# Mutating an antibody Fv against a RelE/ParE family toxin

The target is a type II toxin-antitoxin system toxin of the RelE/ParE family, from a Hyphomicrobiales bacterium: MKVVLHPGVRSDLESILEWLASERPAAIEPLLRHIDEAIARLSAWPGVAPPVEFGSDIRVVALTRHPYRIFYRVARDAIQILHIRHTSRAPWEGGR

The starting antibody Fv is: VH: QVQLQESGPGLVKPSETLSLTCTVSGGISDSLATAYGWIRQPPGKGLEWIGSIFADGITQYNPSLKSRVTISVDTSKNQFSLKMNSMTAADTAVYYCARENLPPNFLLPEEEDDDRIYWGQGTLVTVSS VL: QSALTQPPSVSGAPGQRVAISCTGSSANIGAGNYVHWYQQLPRTAPKLLIYGNTNRPSGVPDRFSGSQSGTSASLVITGLQPEDEADYFCQSRDNDERRIVFGTGTKVTVL

Structure prediction before any mutation:
């Protein structure tokens, strides 16, 4: 299926990469590669991850080697990647 | 470089369960983009995908076979396996294991990769009394 | 519907050009899913010939080329050689059935 990266992904990645460039620059390329691999899997098998909550059209996949999750939606002919967020901090969304 | 080797019985009785193992030289990759699959080919006929598995145990099955197929992976033994229940003469085929690398090219530049898809040598499984 | 359609056979003399079609649907090739091509010599495992519609792995001669348009793909062999006599099949992914699908296969005969 086609993959569409939502503008929120760019914003999320800019924030993550700014922090890593300061704190753990060697983790940048492995993280980007792991995200690319996850998106490739979702493009081939879009329905493998659970929805964020019952009845939601938004699905979440956790990265196995990094403390991040990918939020996505399966549209008619495309996978829309919505956000990439850190897993272990305050609740995601809107600064909670 | 990467080599895949099927192992298991060449003869299975009707109604019994087929059990095959594929050993992957160099090990099972934990890349999210690497899938391991089973494909079969009846003599003189075409290819049929049975199912695929990733190192984390996520599976996808051919819907027409799903009710009687289980694929599993053991990363510590560098192996993945196929079990197929209720075998009949129609299941007589060469069974192949395979490895596929999906192209990860959304954030990073796509690179050419000669190791895109590898097939094992295949093993003939005959269902006969 | 679960298989990609290929002609059963094609033939050509050495040095000639042959083309093999792979016809799918809007659920597979027409959805933008990649097409891969395999060569299968008698009594051997399939060998990857073309991946991602057009790409040749190392060791595959440039006389083999792939293309995709609409709901169909094509494999072209130029400069046909006796060792090209084999079965050829395409492969893609079907979004509606959520499965990998193979072509019906084409036997290439070198005259």
């Amino acid at each position: 299926m086609k993959v569409v990266l939502h503008p929120g992904v760019r914003s999320d990645l800019e924030s993550i990469l700014e922090w890593l460039a300061s704190e753990r620059p060697a983790a940048i390329e492995p993280l980007l590669r792991h995200i690319d691999e996850a998106i490739a899997r979702l493009s081939a098998w879009p329905g493998v991850a659970p929805p964020v909550e019952f009845g939601s059209d938004i699905r979440v996949v956790a990265l196995t080697r990094h403390p991040y999750r990918i939020f996505y939606r399966v549209a008619r002919d495309a996978i829309q990647i919505l956000h990439i967020r850190h897993t272990s901090r305050a609740p995601w969304e809107g600064g909670r | 470089q990467v080599q895949l080797q099927e192992s298991g019985p060449g003869l299975v009785k009707p109604s019994e369960t087929l059990s095959l193992t594929c050993t992957v030289s160099g090990g099972i990759s934990d890349s999210l983009a690497t899938a391991y699959g089973w494909i079969r080919q009846p003599p003189g006929k075409g290819l049929e995908w049975i199912g695929s598995i990733f190192a984390d145990g996520i599976t996808q099955y051919n819907p027409s076979l799903k009710s009687r197929v289980t694929i599993s992976v053991d990363t510590s033994k560098n192996q993945f396996s196929l079990k197929m229940n209720s075998m009949t003469a129609a299941d007589t085929a060469v069974y192949y294991c395979a490895r596929e690398n999906l192209p990860p090219n959304f954030l990073l530049p796509e690179e050419e990769d000669d190791d895109r898809i590898y097939w094992g040598q295949g093993t003939l499984v005959t269902v006969s009394s | 519907q679960s298989a990609l359609t290929q002609p059963p056979s094609v033939s050509g003399a050495p040095g000639q050009r042959v083309a093999i079609s792979c016809t799918g649907s809007s659920a597979n090739i027409g959805a933008g899913n990649y097409v891969h091509w395999y060569q299968q010599l008698p009594r051997t495992a399939p060998k990857l010939l073309i991946y991602g519609n057009t790409n040749r792995p190392s060791g595959v001669p440039d006389r083999f080329s792939g293309s995709q348009s609409g709901t169909s793909a094509s494999l072209v062999i130029t400069g046909l050689q006796p060792e090209d006599e084999a079965d050829y099949f395409c492969q893609s992914r079907d979004n509606d059935e959520r499965r990998i699908v193979f072509g019906t296969g084409t036997k290439v005969t070198v005259l």

The site centres on a helical stretch of the target, roughly L32 to A44, and extends to the loop carrying W45 and V48 and to the N-terminus. Heavy CDR-H3 lies along the helix, CDR-H1 meets E37 and R41, and CDR-H2 and light CDR-L3 gather around W45.

Antibody residues are marked heavy or light and numbered sequentially along each chain; unmarked residues belong to the target. All structures and binding effects here are computed, and none is measured. Each mutant is built on and compared with the reference, the best design up to that point.

## Heavy E111P and light R98E

Neither heavy E111 in CDR-H3 nor light R98 in CDR-L3 has a steady target contact. With heavy E111P and light R98E, the binder likely ranks above the starting reference, and both mutations carry forward.

Heavy P111 now grazes R33, light E98 brushes W45, and framework residue heavy W49 settles against W45. Proline may stiffen the long loop, but these modest contacts do not show which mutation matters.

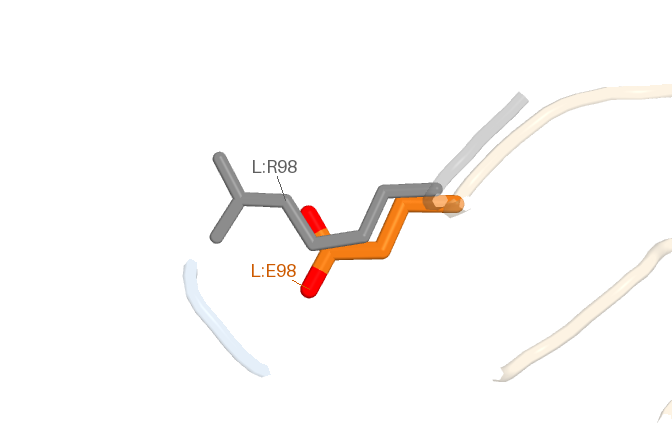
Light R98E, with the old side chain gray and the new one orange; target residues, blue in these close-ups, are too distant to appear here. Each close-up shows one of several predicted models, with close polar atoms joined by dashes; the description keeps to bonds found in a majority of the models.

## Heavy Q60F and light A31V

Heavy Q60 in CDR-H2 rests against W45, while light A31 in CDR-L1 only skims K2. The binder with heavy Q60F and light A31V should bind the target more avidly than the reference, and it becomes the new reference.

Heavy F60 covers both W45 and V48. Light V31 lies loosely near M1, R76 and D77, and the heavy L32 backbone gains a hydrogen bond to E37. A phenyl ring plausibly suits the hydrophobic patch better than a polar amide, although the light mutation may contribute.

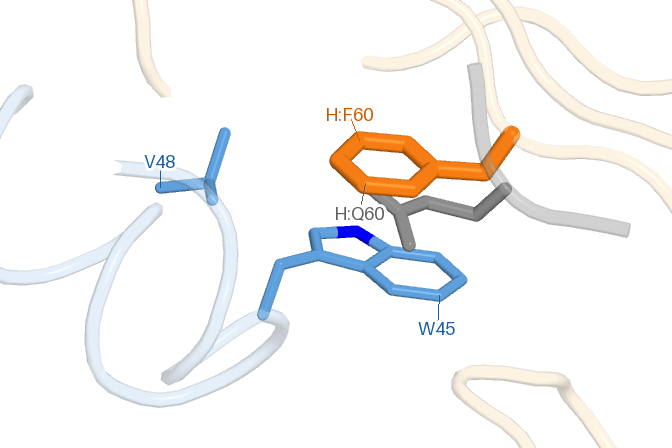
Heavy Q60F beside target W45 and V48.

## Heavy F54L and heavy P109K

Heavy F54 in CDR-H2 lies against R41 and W45; heavy P109 in CDR-H3 has no lasting contact. For the variant with both mutations, the interface is predicted to bind far worse, so the reference stands.

Heavy L54 keeps the same partners, and heavy K109 finds none. Heavy S52 and I58 gain packing, but heavy L32 loses its hydrogen bond to E37 and heavy L107 leaves target L32. Leucine may poorly replace a flat ring against arginine and tryptophan, and removing proline may loosen CDR-H3.

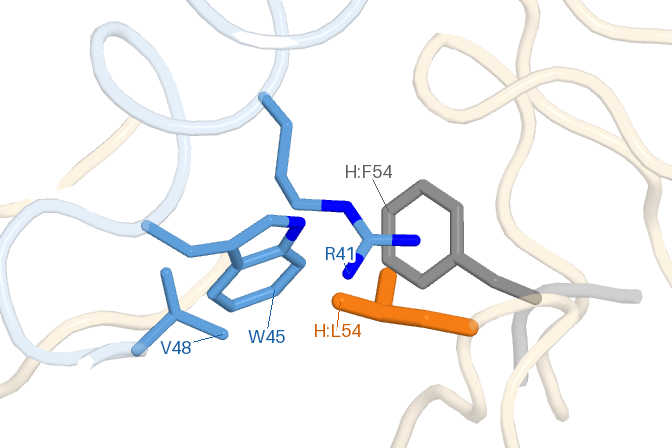
Heavy F54L with target R41, W45 and V48.

## Heavy P104L and heavy F106L

Heavy P104 sits on D36 and E37. Heavy F106 contacts V3, I39 and A40, and its backbone hydrogen-bonds to D36. With leucine at both positions, the binder likely ranks alongside the reference, which is retained.

Heavy L104 holds only E37. Heavy L106 reaches V3, L5 and I39 but gives up A40 and the hydrogen bond. The new hydrophobic contact may offset those losses.

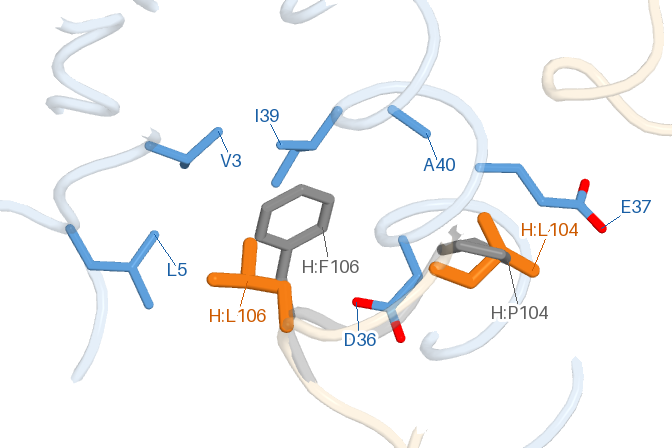
Heavy P104L and F106L among target V3, L5, D36, E37, I39 and A40.

## Heavy F54W and light E98I

Heavy F54 contacts R41 and W45, and light E98 is at the fringe of W45 and G47. The binder with heavy F54W and light E98I should bind less avidly than the reference, and both are dropped.

Heavy W54 keeps both partners and light I98 presses on W45, but the heavy L32 backbone loses its hydrogen bond to R41. The larger ring may disturb that arginine, though the loss of the light-chain acid could also be responsible.

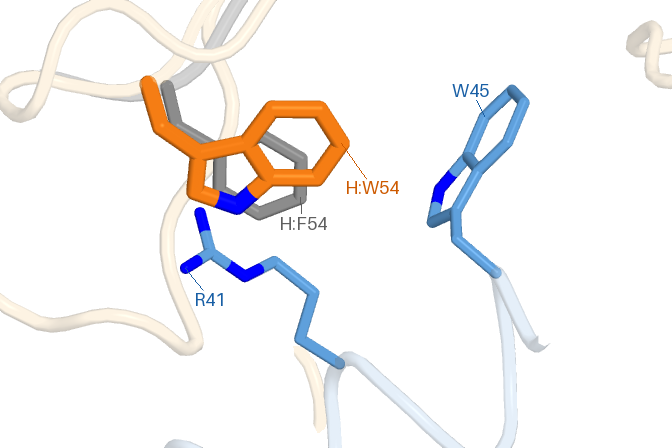
Heavy F54W next to target R41 and W45.

## Heavy S31A and light I100L

Heavy S31 in CDR-H1 hydrogen-bonds to E37, and light I100 in CDR-L3 leans on W45. For this variant, the modelled interface binds worse, and the reference is unchanged.

Heavy A31, lacking a hydroxyl, merely brushes E37 and R41. Light L100 and heavy W49 both lose W45, and heavy L107 loses target L32. New contacts to V48, K2 and P46 apparently fail to compensate, and either mutation could explain the decline.

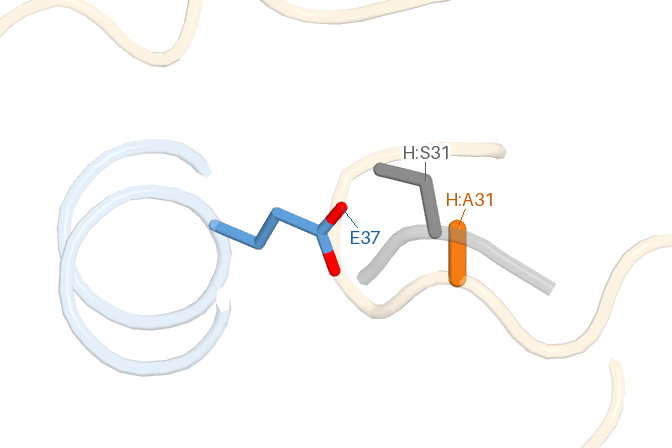
Heavy S31A near target E37.

## Heavy F54L and heavy P104G

Heavy F54 lies against R41 and W45, and heavy P104 against D36 and E37. With heavy F54L and P104G, the binder likely ranks below the reference, so neither is kept.

Heavy L54 again keeps its partners, while heavy G104 only skims D36 and A40. Light R93 gains a hydrogen bond to the A44 backbone, but light I100 leaves W45 and heavy L32 loses its bond to E37. Both F54L mutants lose that bond and are predicted to suffer, which casts suspicion on leucine without isolating it. Glycine may add unwanted flexibility.

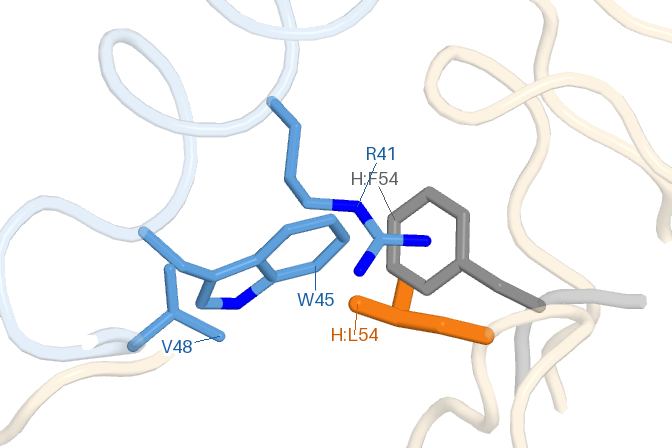
Heavy F54L alongside target R41, W45 and V48.

## Heavy L107I and light E98D

Heavy L107 nestles among L13, L32, I35 and D36, with a backbone hydrogen bond to D36. Light E98 grazes W45 and G47. The binder with heavy L107I and light E98D should bind about as avidly as the reference, which stays.

Heavy I107 keeps everything except target L32, and light D98 remains marginal at W45. Both mutations preserve side-chain character, probably explaining the tolerance.

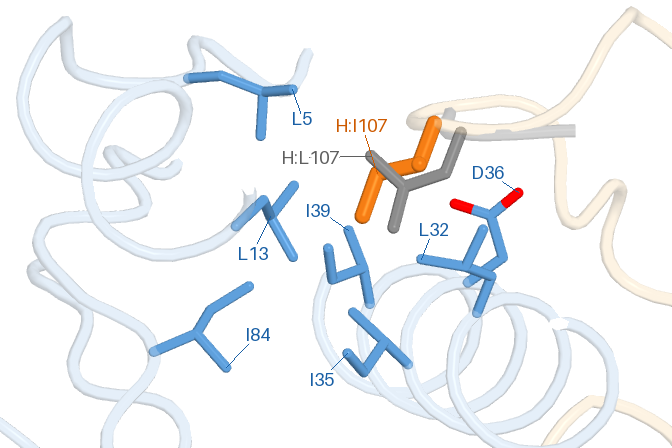
Heavy L107I amid target L5, L13, L32, I35, D36, I39 and I84.

## Heavy L102V and heavy F106M

Heavy L102 covers A40 and A44, while heavy F106 spans V3, I39 and A40. For the variant with heavy L102V and F106M, the interface is expected to bind much the same, and it is not adopted.

Heavy V102 reaches only A40. Heavy M106 contacts V3 and L5 and retains the backbone bond to D36. Elsewhere, heavy I58 gains V48 and heavy L32 loses its bond to R41. Both mutated positions stay nonpolar, which may be sufficient.

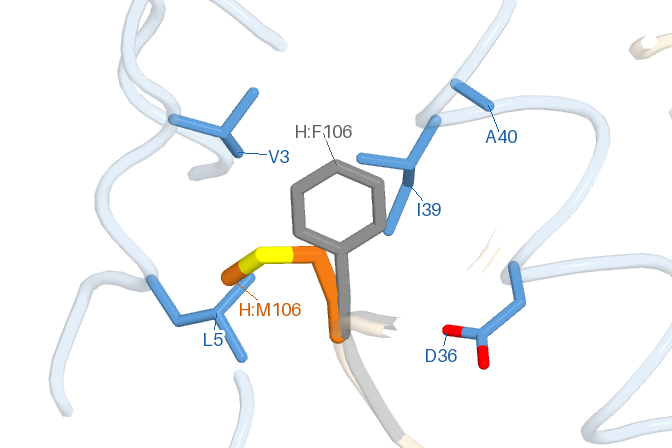
Heavy F106M with target V3, L5, D36, I39 and A40.

## Heavy F60L and heavy F106Y

Heavy F60 bridges W45 and V48, and heavy F106 occupies the patch around I39. With heavy F60L and F106Y, the binder likely ranks level with the reference and does not replace it.

Heavy Y106 reproduces the phenylalanine's contacts. Heavy L60 keeps W45 but not V48, and heavy L107 slips off target L32. Nonpolar cover for W45 may therefore matter more than reaching V48.

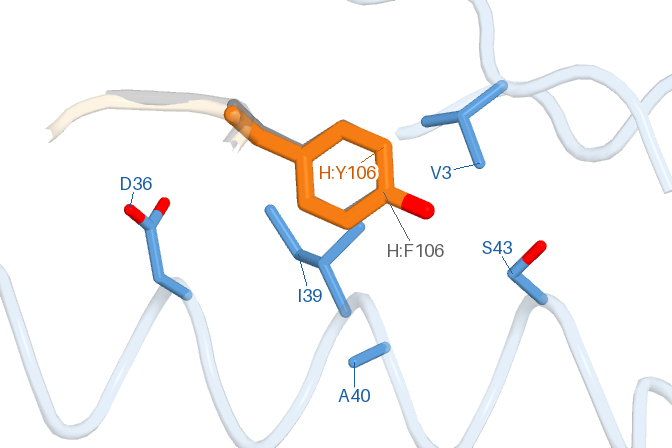
Heavy F106Y near target V3, D36, I39, A40 and S43.

## Heavy S31G and heavy L102D

Heavy S31 hydrogen-bonds to E37, and heavy L102 rests on A40 and A44. The binder with heavy S31G and L102D should bind less avidly than the reference, and it is set aside.

Heavy G31 and D102 retain only glancing contact with E37 and A40, respectively, though heavy I58 gains V48. A carboxylate is probably costly against two alanines, where valine was tolerated. The serine hydroxyl is also missing again, so the blame may be shared.

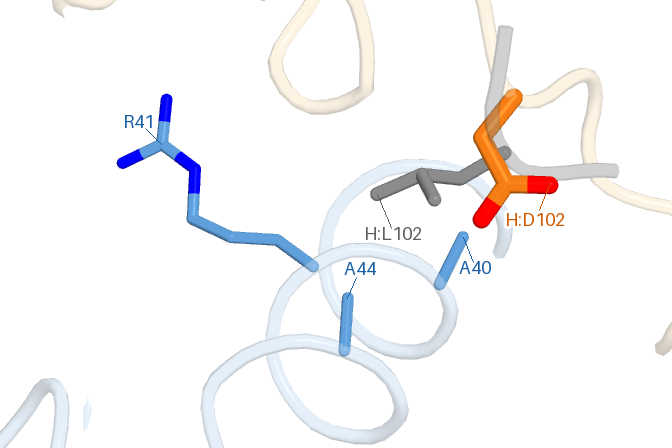
Heavy L102D facing target A40, R41 and A44.

## Heavy P104A and light N53D

Heavy P104 contacts D36 and E37, whereas light N53 in CDR-L2 has no steady partner. For the variant with heavy P104A and light N53D, the interface is predicted to bind better, and both mutations enter the reference.

Heavy A104 keeps both partners and light D53 still has none, so the contacts do not explain the gain. Alanine may let the loop relax while preserving packing that leucine and glycine reduce, or the added charge may act at a distance.

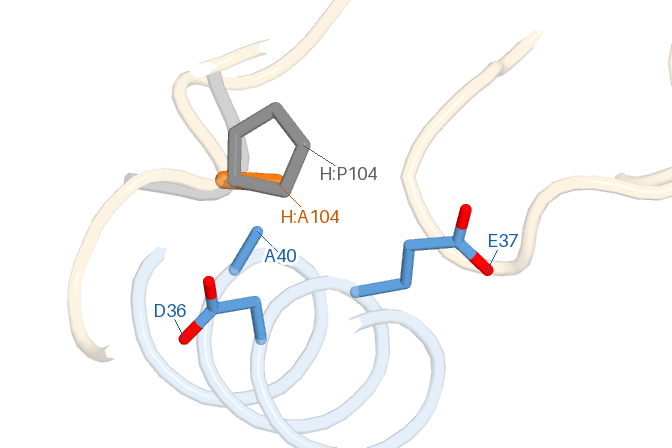
Heavy P104A beside target D36, E37 and A40.

## Heavy I58V and heavy F106H

Heavy I58 in CDR-H2 brushes R41 and V48. Heavy F106 now lies against V3, D36, I39 and A40. With heavy I58V and F106H, the binder likely ranks alongside the reference, which is kept.

Heavy V58 only grazes R41. Heavy H106 holds V3, I39 and the backbone bond to D36. Even this more polar ring is accommodated, suggesting that the position is permissive.

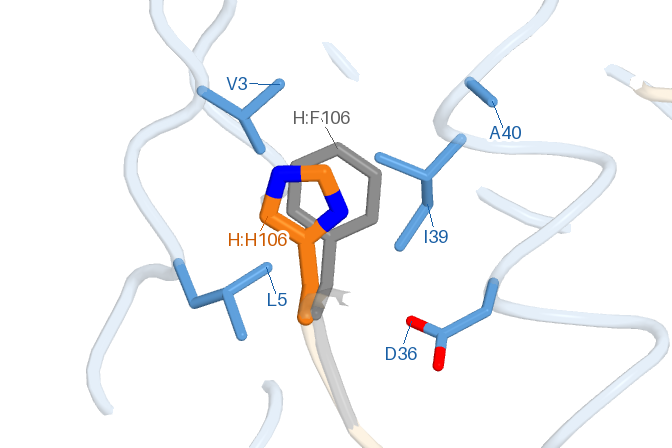
Heavy F106H among target V3, L5, D36, I39 and A40.

## Heavy F60Y and light Y34N

Heavy F60 covers W45 and V48, and light Y34 in CDR-L1 now rests against K2. The binder with heavy F60Y and light Y34N should bind less avidly than the reference, so neither carries forward.

Heavy Y60 keeps both partners, but light N34 loses contact with the target, while light N95 picks up M1. Removing the ring beside the lysine is the more visible cause, although the added hydroxyl at heavy 60 could also cost something.

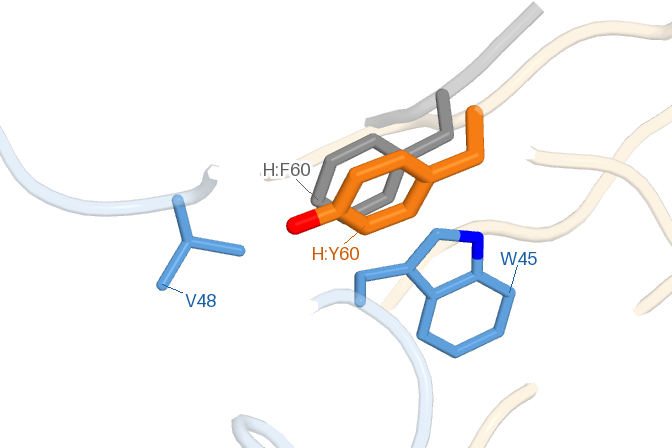
Heavy F60Y against target W45 and V48.

## Heavy L107H and heavy P109Q

Heavy L107 sits among L13, L32 and I35 and bonds to D36 through its backbone. The heavy P109 backbone now hydrogen-bonds to R33. For the variant with heavy L107H and P109Q, the computed interface binds worse, and the reference holds.

Heavy H107 has no steady contact. Heavy Q109 touches R33 and hydrogen-bonds to E29 and, through its backbone, D36, while heavy L108 gains packing with I35 and D36. Heavy A104 loses E37, and heavy D30 loses some contact with R65. The loop appears to rearrange, and its new polar bonds probably cannot repay the vacated hydrophobic pocket.

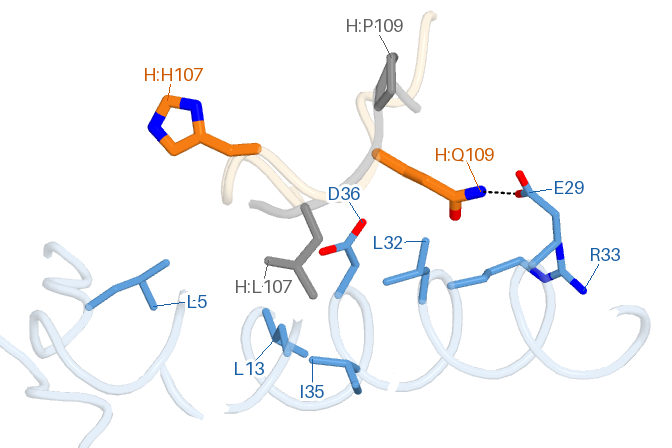
Heavy L107H and P109Q with target L5, L13, E29, L32, R33, I35 and D36.

## The resulting design

The best design carries heavy Q60F, P104A and E111P with light A31V, N53D and R98E. It is predicted to bind far better than the start, with a confidently modelled interface.

Its sequence is: VH: QVQLQESGPGLVKPSETLSLTCTVSGGISDSLATAYGWIRQPPGKGLEWIGSIFADGITFYNPSLKSRVTISVDTSKNQFSLKMNSMTAADTAVYYCARENLPANFLLPEPEDDDRIYWGQGTLVTVSS VL: QSALTQPPSVSGAPGQRVAISCTGSSANIGVGNYVHWYQQLPRTAPKLLIYGDTNRPSGVPDRFSGSQSGTSASLVITGLQPEDEADYFCQSRDNDEERIVFGTGTKVTVL

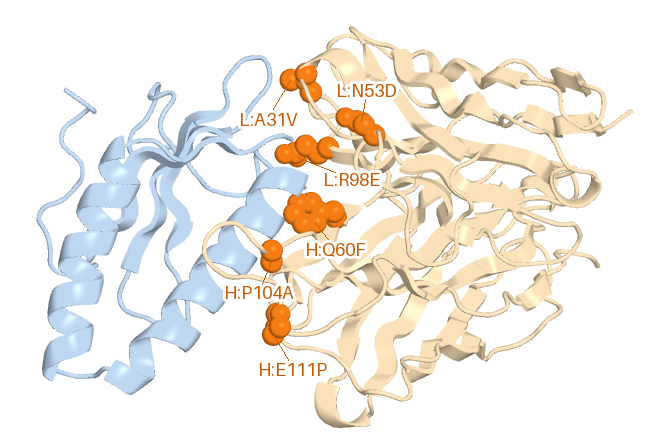
The final complex, with the target pale blue, the binder pale orange and side chains that differ from the start as orange spheres.

## What this target wants

Since every mutant pairs two mutations, preferences at single positions remain inferences. Along the helix, the predictions favor an aliphatic leucine or isoleucine at heavy 107, a nonpolar residue at heavy 102 and alanine at heavy 104, with the CDR-H3 backbone hydrogen-bonded to D36. Heavy 106 accepts varied bulky side chains.

Around W45, they favor phenylalanine at heavy 54 and phenylalanine or leucine at heavy 60, supported by heavy W49 and light I100. They also favor keeping heavy S31 for E37 and light Y34 for K2. The salt bridges from heavy D30 to R65 and heavy D56 to R41 persist in the final model but go untested.

The predictions argue against charge at heavy 102, histidine at heavy 107, glycine at heavy 104, losing the heavy 31 hydroxyl, and replacing heavy F54 or P109. Extra contacts alone are no guarantee of a predicted gain, especially when they come at the expense of existing hydrophobic packing.